# Changing a nanobody against a ketosteroid isomerase-like protein

Target, a ketosteroid isomerase-like protein: MIGETTARGEPAERGPRGAGAGTLKELCASFVDGYRRRDPALLLGLYLDSARIVPAWNETHPVSPAEDIEDRMRLGLPMQFRVQDIFEDGARAHVRLAWSVEGTTTDGTDLEISGTASLECEKRDRRWYIASEWLRHEAPGLEG

Starting nanobody, numbered sequentially rather than by an antibody scheme: EVQLVESGGGLVQAGGSLRLSCVASGITSRLILMAWYRQPPGNERDWVATILVSITSYADSVKGRFTVSRDNAKNTLYLQMNSLEPEDTATYYCWDMLKGIWGQGTLVTVSS

Computed backbone of the complex, before any changes:
């Protein structure tokens, strides 16, 4: 079902991006639930087609959500997110989250990796979407 | 089945640069969760850097000087080391953290 935006800029909910979320709270809940359920299609539906994930090592070389989320699903250990704060200002919002990856590798090594994330969200055509995502890893062994 | 081979080590003067490579062979997980460690002569292995998908982090002693990157098409993890110091002298190892596999190491010697 492929639609074209009209010359007058009429929104097309059936474009190549997903449906987004009806409220910002629903967007956040769906984001957390998508990781808990390991559902990349649910997650990708929350992003604008133009959205980018900004890796910590190169802010000028962002990656597409589709590529990055698929790799997160291939970790073999659950990656979980928890919302810390939501800052909403009209049609824009900033969401801060904590994330973690925990488990035991096949060789018996315990892994515990965590960090923070930020989502820049936009409301378009009465739906909320993620426009960009920024992630930061917490270095192991620095909690002293 | 997965093997990791580091290369690019050698002798370099202080202030110089080196780029280490870690090539994965066999069936791979696209190098999703990888780390660099180093072992100075006569010492324990120390963490240098980690890459989790697109997220990187660094030990304080190397921040701003070292950069980790990945090329999935070549199954290669890189460590770009700039502004090298004699304290960076070590054998450098890459580690596939999900599979628990270490490479054999590549020696970096930084002369003063």
């Amino acid at each position: 079902m492929i639609g074209e935006t009209t010359a007058r800029g009429e929104p097309a909910e059936r474009g190549p991006r997903g449906a987004g979320a009806g409220t910002l709270k629903e967007l956040c809940a769906s984001f957390v639930d998508g990781y808990r359920r390991r559902d990349p299609a649910l997650l990708l539906g929350l992003y604008l087609d133009s959205a980018r994930i900004v890796p910590a090592w190169n802010e000028t070389h962002p990656v597409s959500p589709a590529e990055d989320i698929e790799d997160r699903m291939r970790l073999g250990l659950p990656m979980q997110f928890r919302v810390q704060d939501i800052f909403e200002d009209g049609a824009r919002a900033h969401v801060r989250l904590a994330w973690s990856v925990e488990g035991t590798t096949t060789d018996g090594t315990d892994l515990e990796i965590s960090g923070t994330a930020s989502l820049e969200c936009e409301k378009r055509d009465r739906r909320w979407y993620i426009a960009s995502e920024w992630l930061r890893h917490e270095a192991p062994g620095l909690e002293g | 089945e997965v093997q990791l081979v580091e290369s690019g080590g050698g002798l370099v003067q202080a202030g110089g640069s080196l780029r280490l490579s870690c090539v994965a062979s066999g069936i791979t997980s696209r190098l999703i969760l990888m780390a660099w460690y180093r072992q100075p002569p006569g010492n324990e292995r120390d963490w240098v850097a980690t890459i989790l998908v697109s997220i990187t982090s660094y030990a304080d002693s190397v921040k701003g000087r070292f950069t980790v990157s990945r090329d999935n098409a070549k199954n290669t993890l890189y460590l770009q080391m700039n502004s090298l110091e004699p304290e960076d002298t070590a054998t450098y190892y890459c580690w596939d953290m999900l599979k628990g596999i270490w490479g054999q190491g590549t020696l970096v010697t930084v002369s003063s």

Nothing was measured in a lab, so every structure and outcome here is a computed prediction.

## Trial 1: I55->M and S57->Y

In the binder's CDR2, I55 lay against target W99, L135, R136 and H137, while S57 hydrogen-bonded to target H137. Modeling I55->M with S57->Y appeared to enhance binding, and this variant became the parent.

The binder shifted, setting M55 against target M79, W99 and L135, and Y57 against target I113 and H137. Flexible methionine and a broad aromatic ring may have suited this largely hydrophobic surface, though their contributions were not separated.

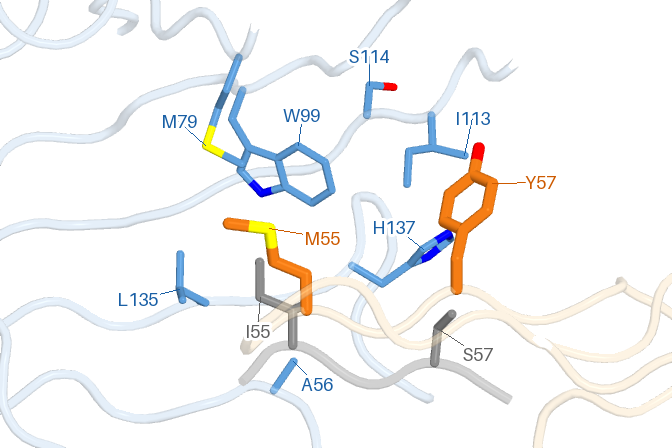
I55->M and S57->Y, with old side chains gray, new ones orange and target residues, including M79, W99, I113 and H137, blue. Only one of the repeated predictions is pictured each time, with dashes for its possible hydrogen bonds; the description keeps to bonds found in a majority of the models.

## Trial 2: T56->H

T56->H replaced a CDR2 threonine that rested on target W57. The prediction marked it as probably a much worse binder.

The variant could not be placed reliably, leaving no new contacts to read. Histidine's wider, polar ring may have fitted poorly beside the tryptophan.

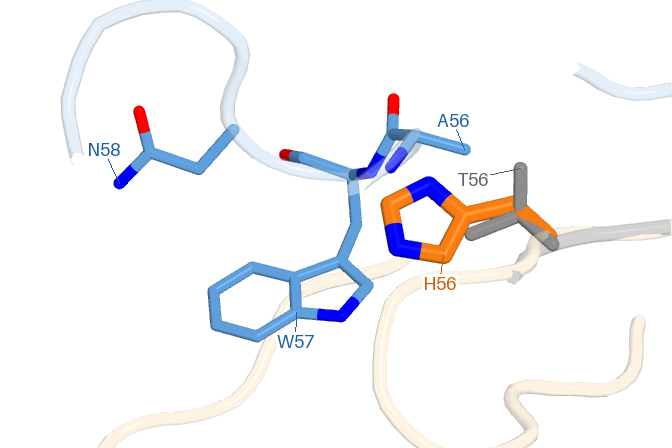
T56->H overlaid on the parent's pose, near target A56, W57 and N58.

## Trial 3: M55->L and Y57->F

Binder M55 touched target M79, W99 and L135, and binder Y57 touched target I113 and H137. The variant with M55->L and Y57->F was predicted to engage the target less strongly than the parent did.

In a shifted pose, L55 lost target M79, F57 lost target I113, and binder L52 lost target V101. Both changes were conservative, but together they seemed to thin the hydrophobic packing, perhaps partly because leucine lacks methionine's reach.

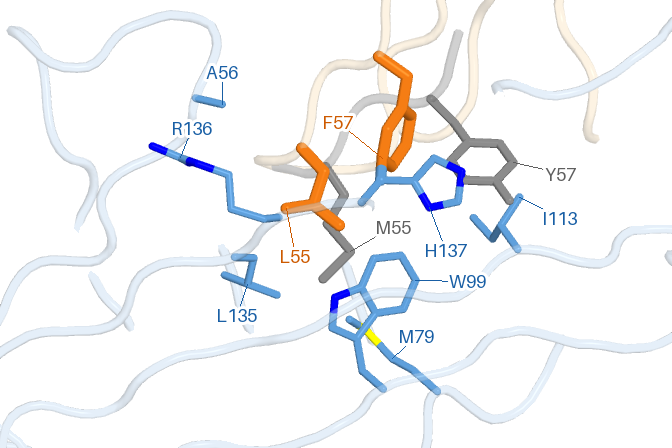
M55->L and Y57->F near target M79, W99, I113, L135 and H137.

## Trial 4: S54->G and Y57->F

Binder S54 touched target P55 and hydrogen-bonded to target D68 and, backbone to backbone, A56. Binder Y57 met target I113 and H137. Together, S54->G and Y57->F rendered predicted binding far weaker.

No dependable pose emerged. Both changes removed a hydroxyl, and glycine may also have loosened CDR2 where its backbone paired with the target.

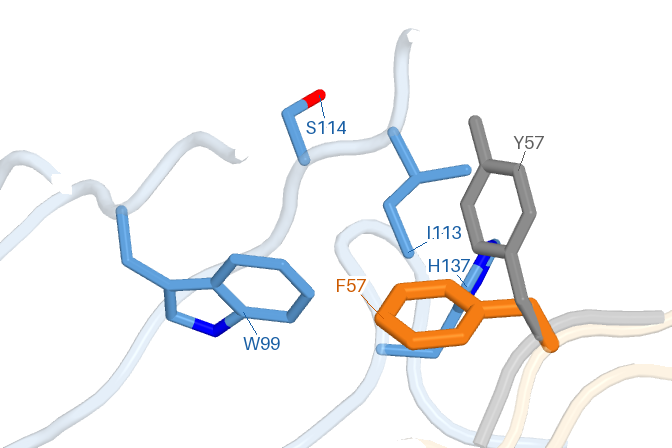
Y57->F overlaid on the parent's pose, near target W99, I113, S114 and H137.

## Trial 5: I51->T and Y58->R

In CDR2, I51 leaned on target W57, while Y58 only grazed target H137. When I51->T and Y58->R were modeled, they appeared to impair binding severely.

The binder's position became uncertain. The sparse original contacts hardly explained so large a drop, though either residue might have supported the loop's shape.

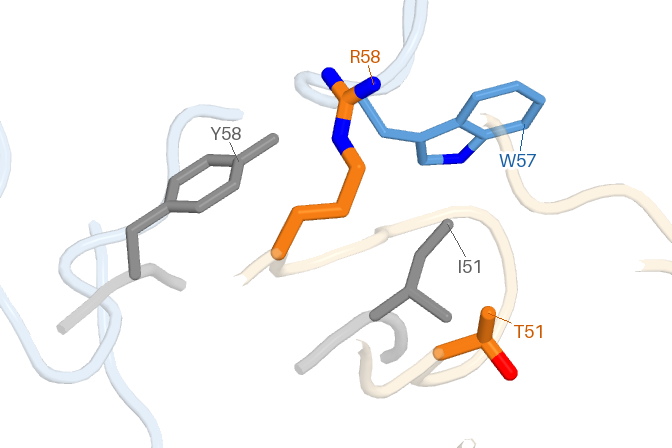
I51->T and Y58->R with target W57.

## Trial 6: R30->I

R30->I removed a CDR1 arginine that formed salt bridges with target E67 and D71, close to the positively charged target R74. The computed verdict was a probably far poorer binder.

There was no trustworthy complex to inspect. Isoleucine cannot pair with acidic side chains, and that loss likely outweighed any relief from repulsion by target R74.

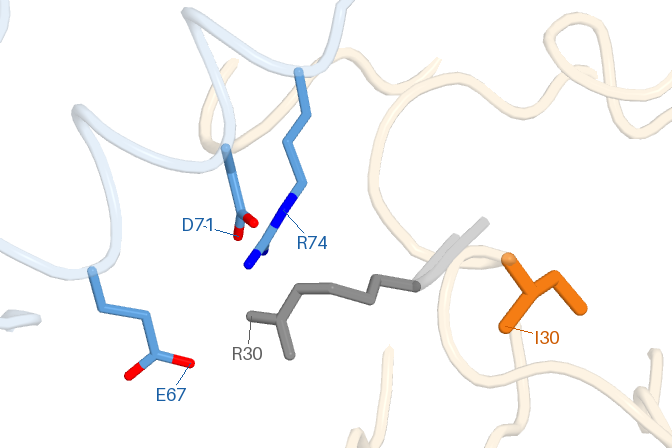
R30->I overlaid on the parent's pose, near target E67, D71 and R74.

## Trial 7: I32->L and S54->R

I32 in CDR1 sat against the target helix at D71, R74 and L75, while binder S54 contacted target P55, A56 and D68. With I32->L and S54->R, the modeled binder engaged the target far less strongly than the parent did.

Its placement was unresolved. Arginine was plausibly too large for the serine's site, although leucine's different branching could also have disturbed the helix contact.

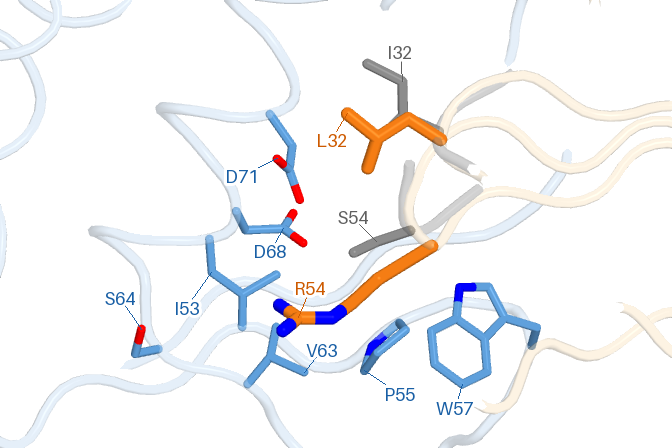
I32->L and S54->R overlaid on the parent's pose, near target P55, W57, D68 and D71.

## Trial 8: R30->K and I51->W

Binder R30 paired with target E67 and D71, and binder I51 touched target W57. R30->K with I51->W made the binder much less potent in the prediction.

No reliable contacts were available. Lysine kept the charge but lacked arginine's forked hydrogen-bonding group, while tryptophan added considerable bulk. Either could have been responsible.

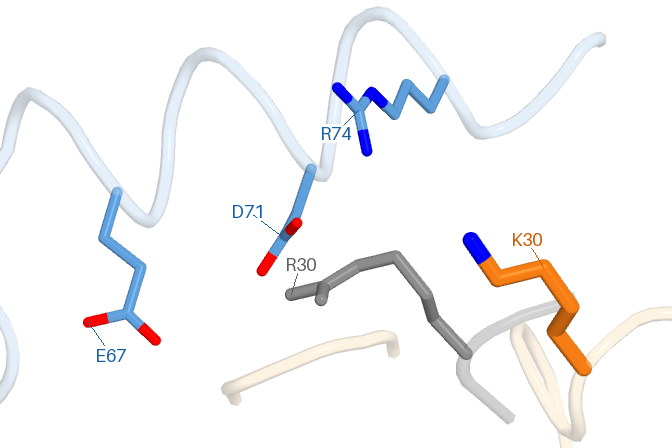
R30->K near target E67, D71 and R74.

## Trial 9: V53->L and Y57->F

V53 in CDR2 nestled against target D71 and R72 and made a backbone hydrogen bond to target W57. Binder Y57 lay on target I113 and H137. The model of V53->L with Y57->F suggested greatly impaired binding.

The pose was too uncertain to interpret. Phenylalanine had still allowed a defined pose in trial 3, so crowding of the helix by leucine was a reasonable, unproven suspicion.

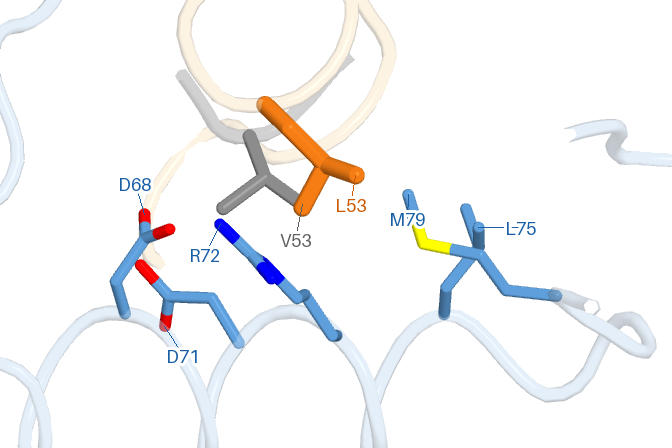
V53->L near target D68, D71, R72 and L75.

## Trial 10: Y57->F and L98->I

Y57->F altered the ring beside target I113 and H137, and L98->I altered a CDR3 residue touching target L75. The pair was predicted to give a probably much weaker binder.

It found no convincing placement. Moving the leucine's branch may have spoiled its fit, but every variant containing Y57->F had fared worse, so the missing hydroxyl was also suspect.

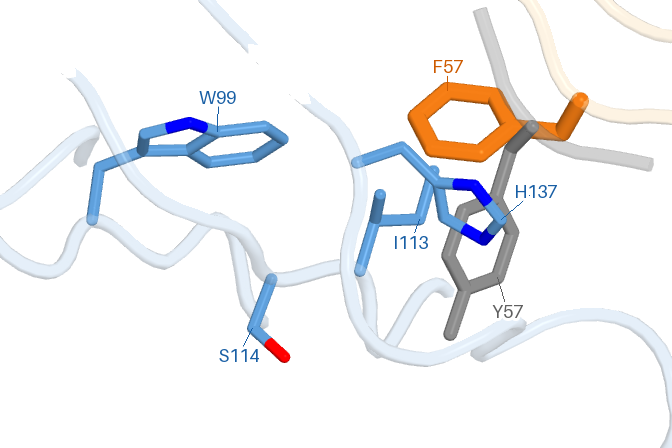
Y57->F near target W99, I113, S114 and H137.

## Trial 11: T50->Y and T56->I

In CDR2, T50 had no consistent target contact, and T56 touched target W57. The variant with T50->Y and T56->I was predicted to engage the target more strongly than the parent, and both changes were carried forward.

Y50 reached target L111 and I113, and I56 covered target A56 and W57. Binder Y57 traded target H137 for S114, while binder L33 lost target L111. The gain plausibly came from added hydrophobic packing at either position or both. Unlike the earlier histidine, isoleucine also preserved threonine's branching next to the backbone.

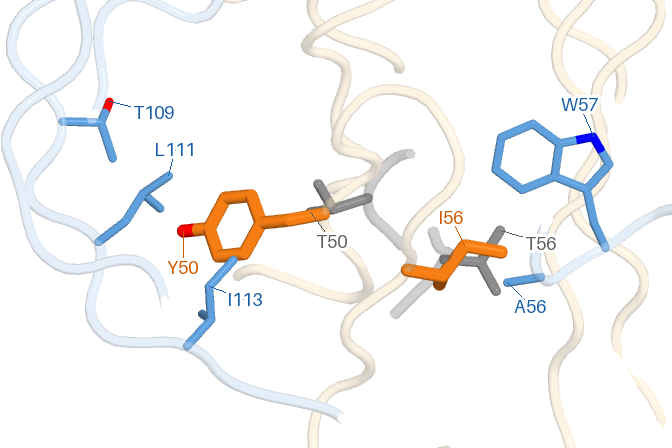
T50->Y and T56->I near target A56, W57, L111 and I113.

## Trial 12: Y57->S

Y57->S restored the starting serine where the binder's tyrosine now lay against target I113 and S114. It left the binder far less potent in predicted binding.

The pose moved, with binder S57 and Y50 both meeting target H137. Binder Y50 lost target L111, L52 lost target I113, and S54 lost its backbone bond to target A56. This lone change suggested that the tyrosine helped align the whole loop.

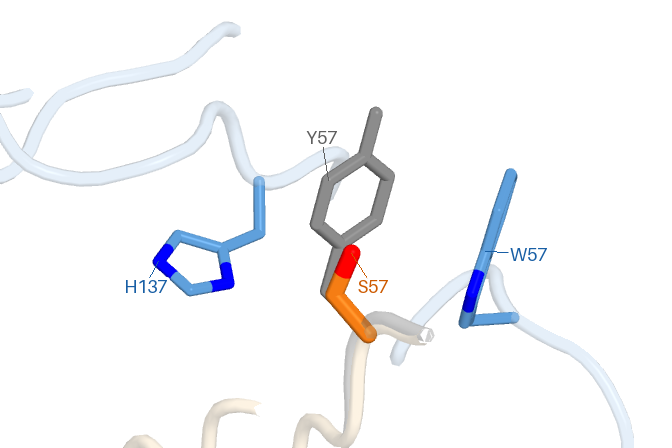
Y57->S near target W57 and H137, with the parent overlaid on the new pose.

## Trial 13: R30->I

R30->I was tried on the updated parent, whose arginine still formed salt bridges with target E67 and D71. As modeled, it again appeared to impair binding sharply.

No credible pose resulted. The extra CDR2 packing apparently could not substitute for charge pairing at the helix.

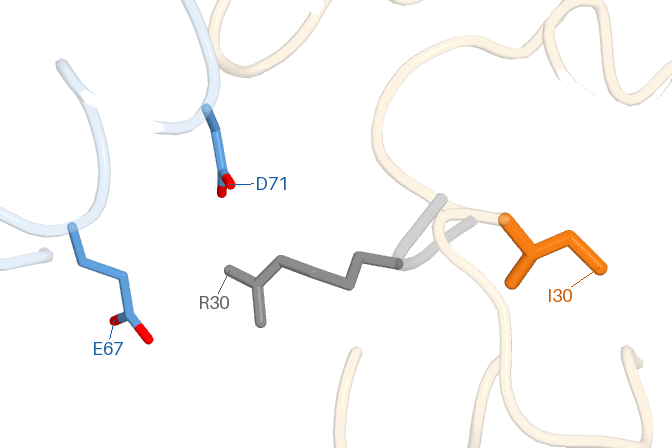
R30->I overlaid on the parent's pose, near target E67 and D71.

## Trial 14: R30->V and V53->I

R30->V replaced the binder's partner for target E67 and D71, and V53->I enlarged a side chain touching target D71, R72 and L75. The prediction pointed to a probably far worse binder.

The interface could not be defined. Losing the arginine may have been enough, given the R30->I results, so this said little about isoleucine at binder position 53.

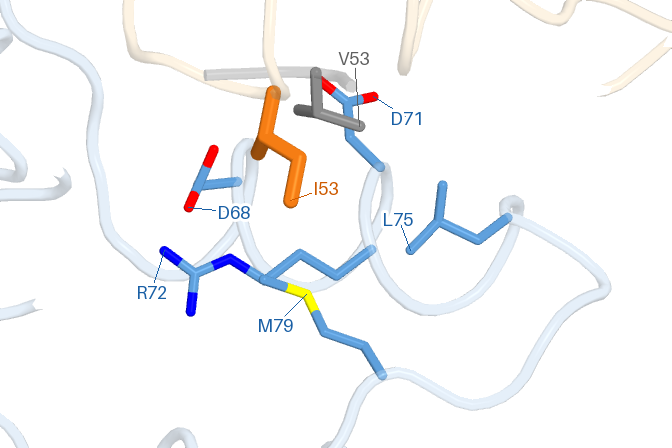
V53->I near target D68, D71, R72 and L75.

## Trial 15: V53->K and S54->L

Binder V53 sat against target D71, R72 and L75. Binder S54 touched target P55 and L135 and hydrogen-bonded to target A56, D68 and R72. With V53->K and S54->L, computed engagement fell far below the parent's.

The binder had no settled position. Despite the nearby acids, lysine may have been too long, and leucine could not supply serine's side-chain hydrogen bonds.

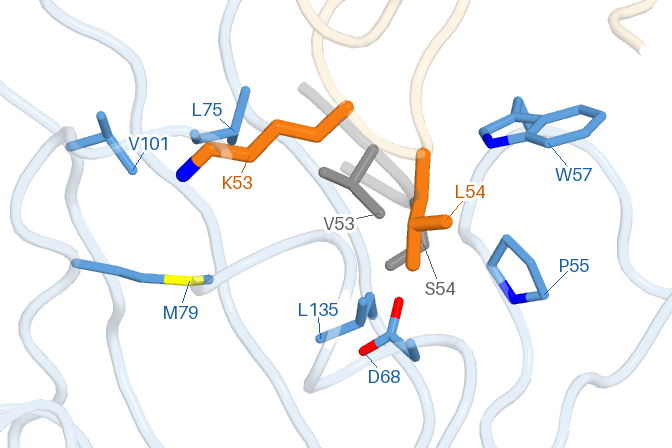
V53->K and S54->L near target P55, W57, D68, L75 and L135.

## Trial 16: W95->S

W95->S shrank a CDR3 tryptophan that touched and hydrogen-bonded to target D107. It rendered the binder more potent in predicted binding and was kept in the parent.

S95 itself made no consistent contact. However, binder L98 gained a backbone hydrogen bond to target T106, and binder L33 regained target L111, although binder V53 lost target L75. Removing bulk may have let CDR3 settle better against the target loop.

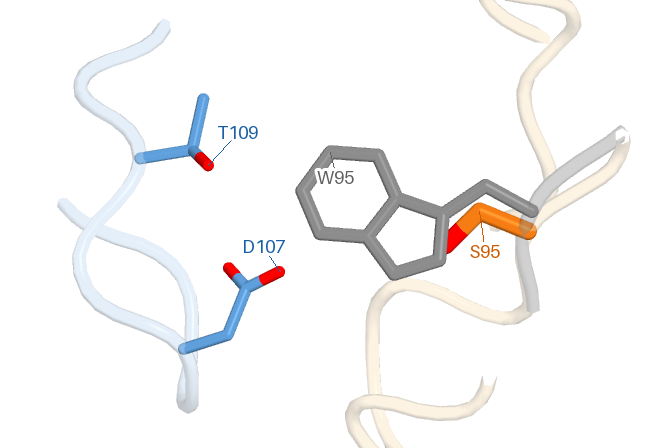
W95->S near target D107 and T109.

## Trial 17: I56->V and Y57->R

Binder I56 covered target A56 and W57, and binder Y57 covered target I113 and S114. Modeling I56->V with Y57->R indicated heavily impaired binding, so the parent stayed.

No pose could be trusted. Valine offered less packing surface, and arginine probably suited target I113 less well than an aromatic ring did.

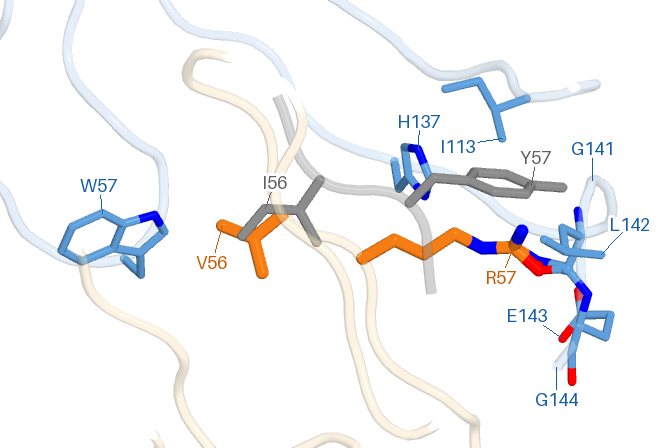
I56->V and Y57->R near target W57, I113, H137 and E143.

## The overall best design and what this target wants

The best design came from trial 16 and carried T50->Y, I55->M, T56->I, S57->Y and W95->S. Its predicted binding was far better than the start's, with a confidently modeled interface.

Final sequence: EVQLVESGGGLVQAGGSLRLSCVASGITSRLILMAWYRQPPGNERDWVAYILVSMIYYADSVKGRFTVSRDNAKNTLYLQMNSLEPEDTATYYCSDMLKGIWGQGTLVTVSS

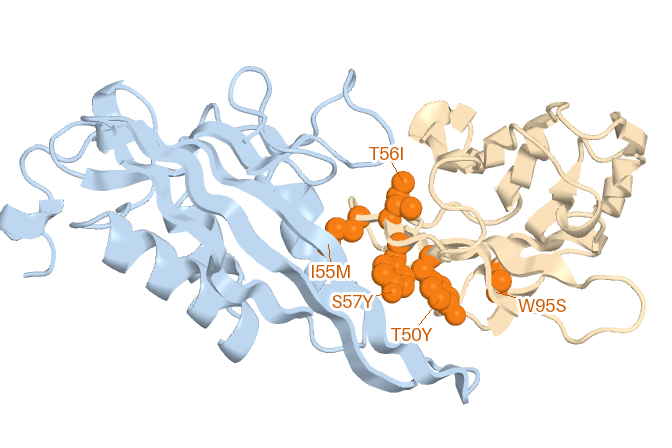
The final complex, with the target pale blue, the binder pale orange and side chains that differ from the start as orange spheres.

The predictions favored a largely hydrophobic CDR2 carrying the interface. That meant tyrosines at binder positions 50 and 57 around target I113, a flexible methionine at 55 reaching target M79, W99 and L135, and a branched isoleucine at 56 against target W57. Of these, only Y57 was tested alone.

They also favored keeping binder R30 opposite the helix's acidic residues, especially target D71, along with a compact V53 and a small, hydrogen-bonding S54 on the binder. At binder position 95, serine was preferred to tryptophan despite the lost direct contact.

The clearest things to avoid in the binder were an aliphatic residue at 30, histidine at 56 and serine at 57. Enlarging 53 or replacing I51 or S54 also looked unfavorable in the predictions, though that evidence came entirely from paired changes.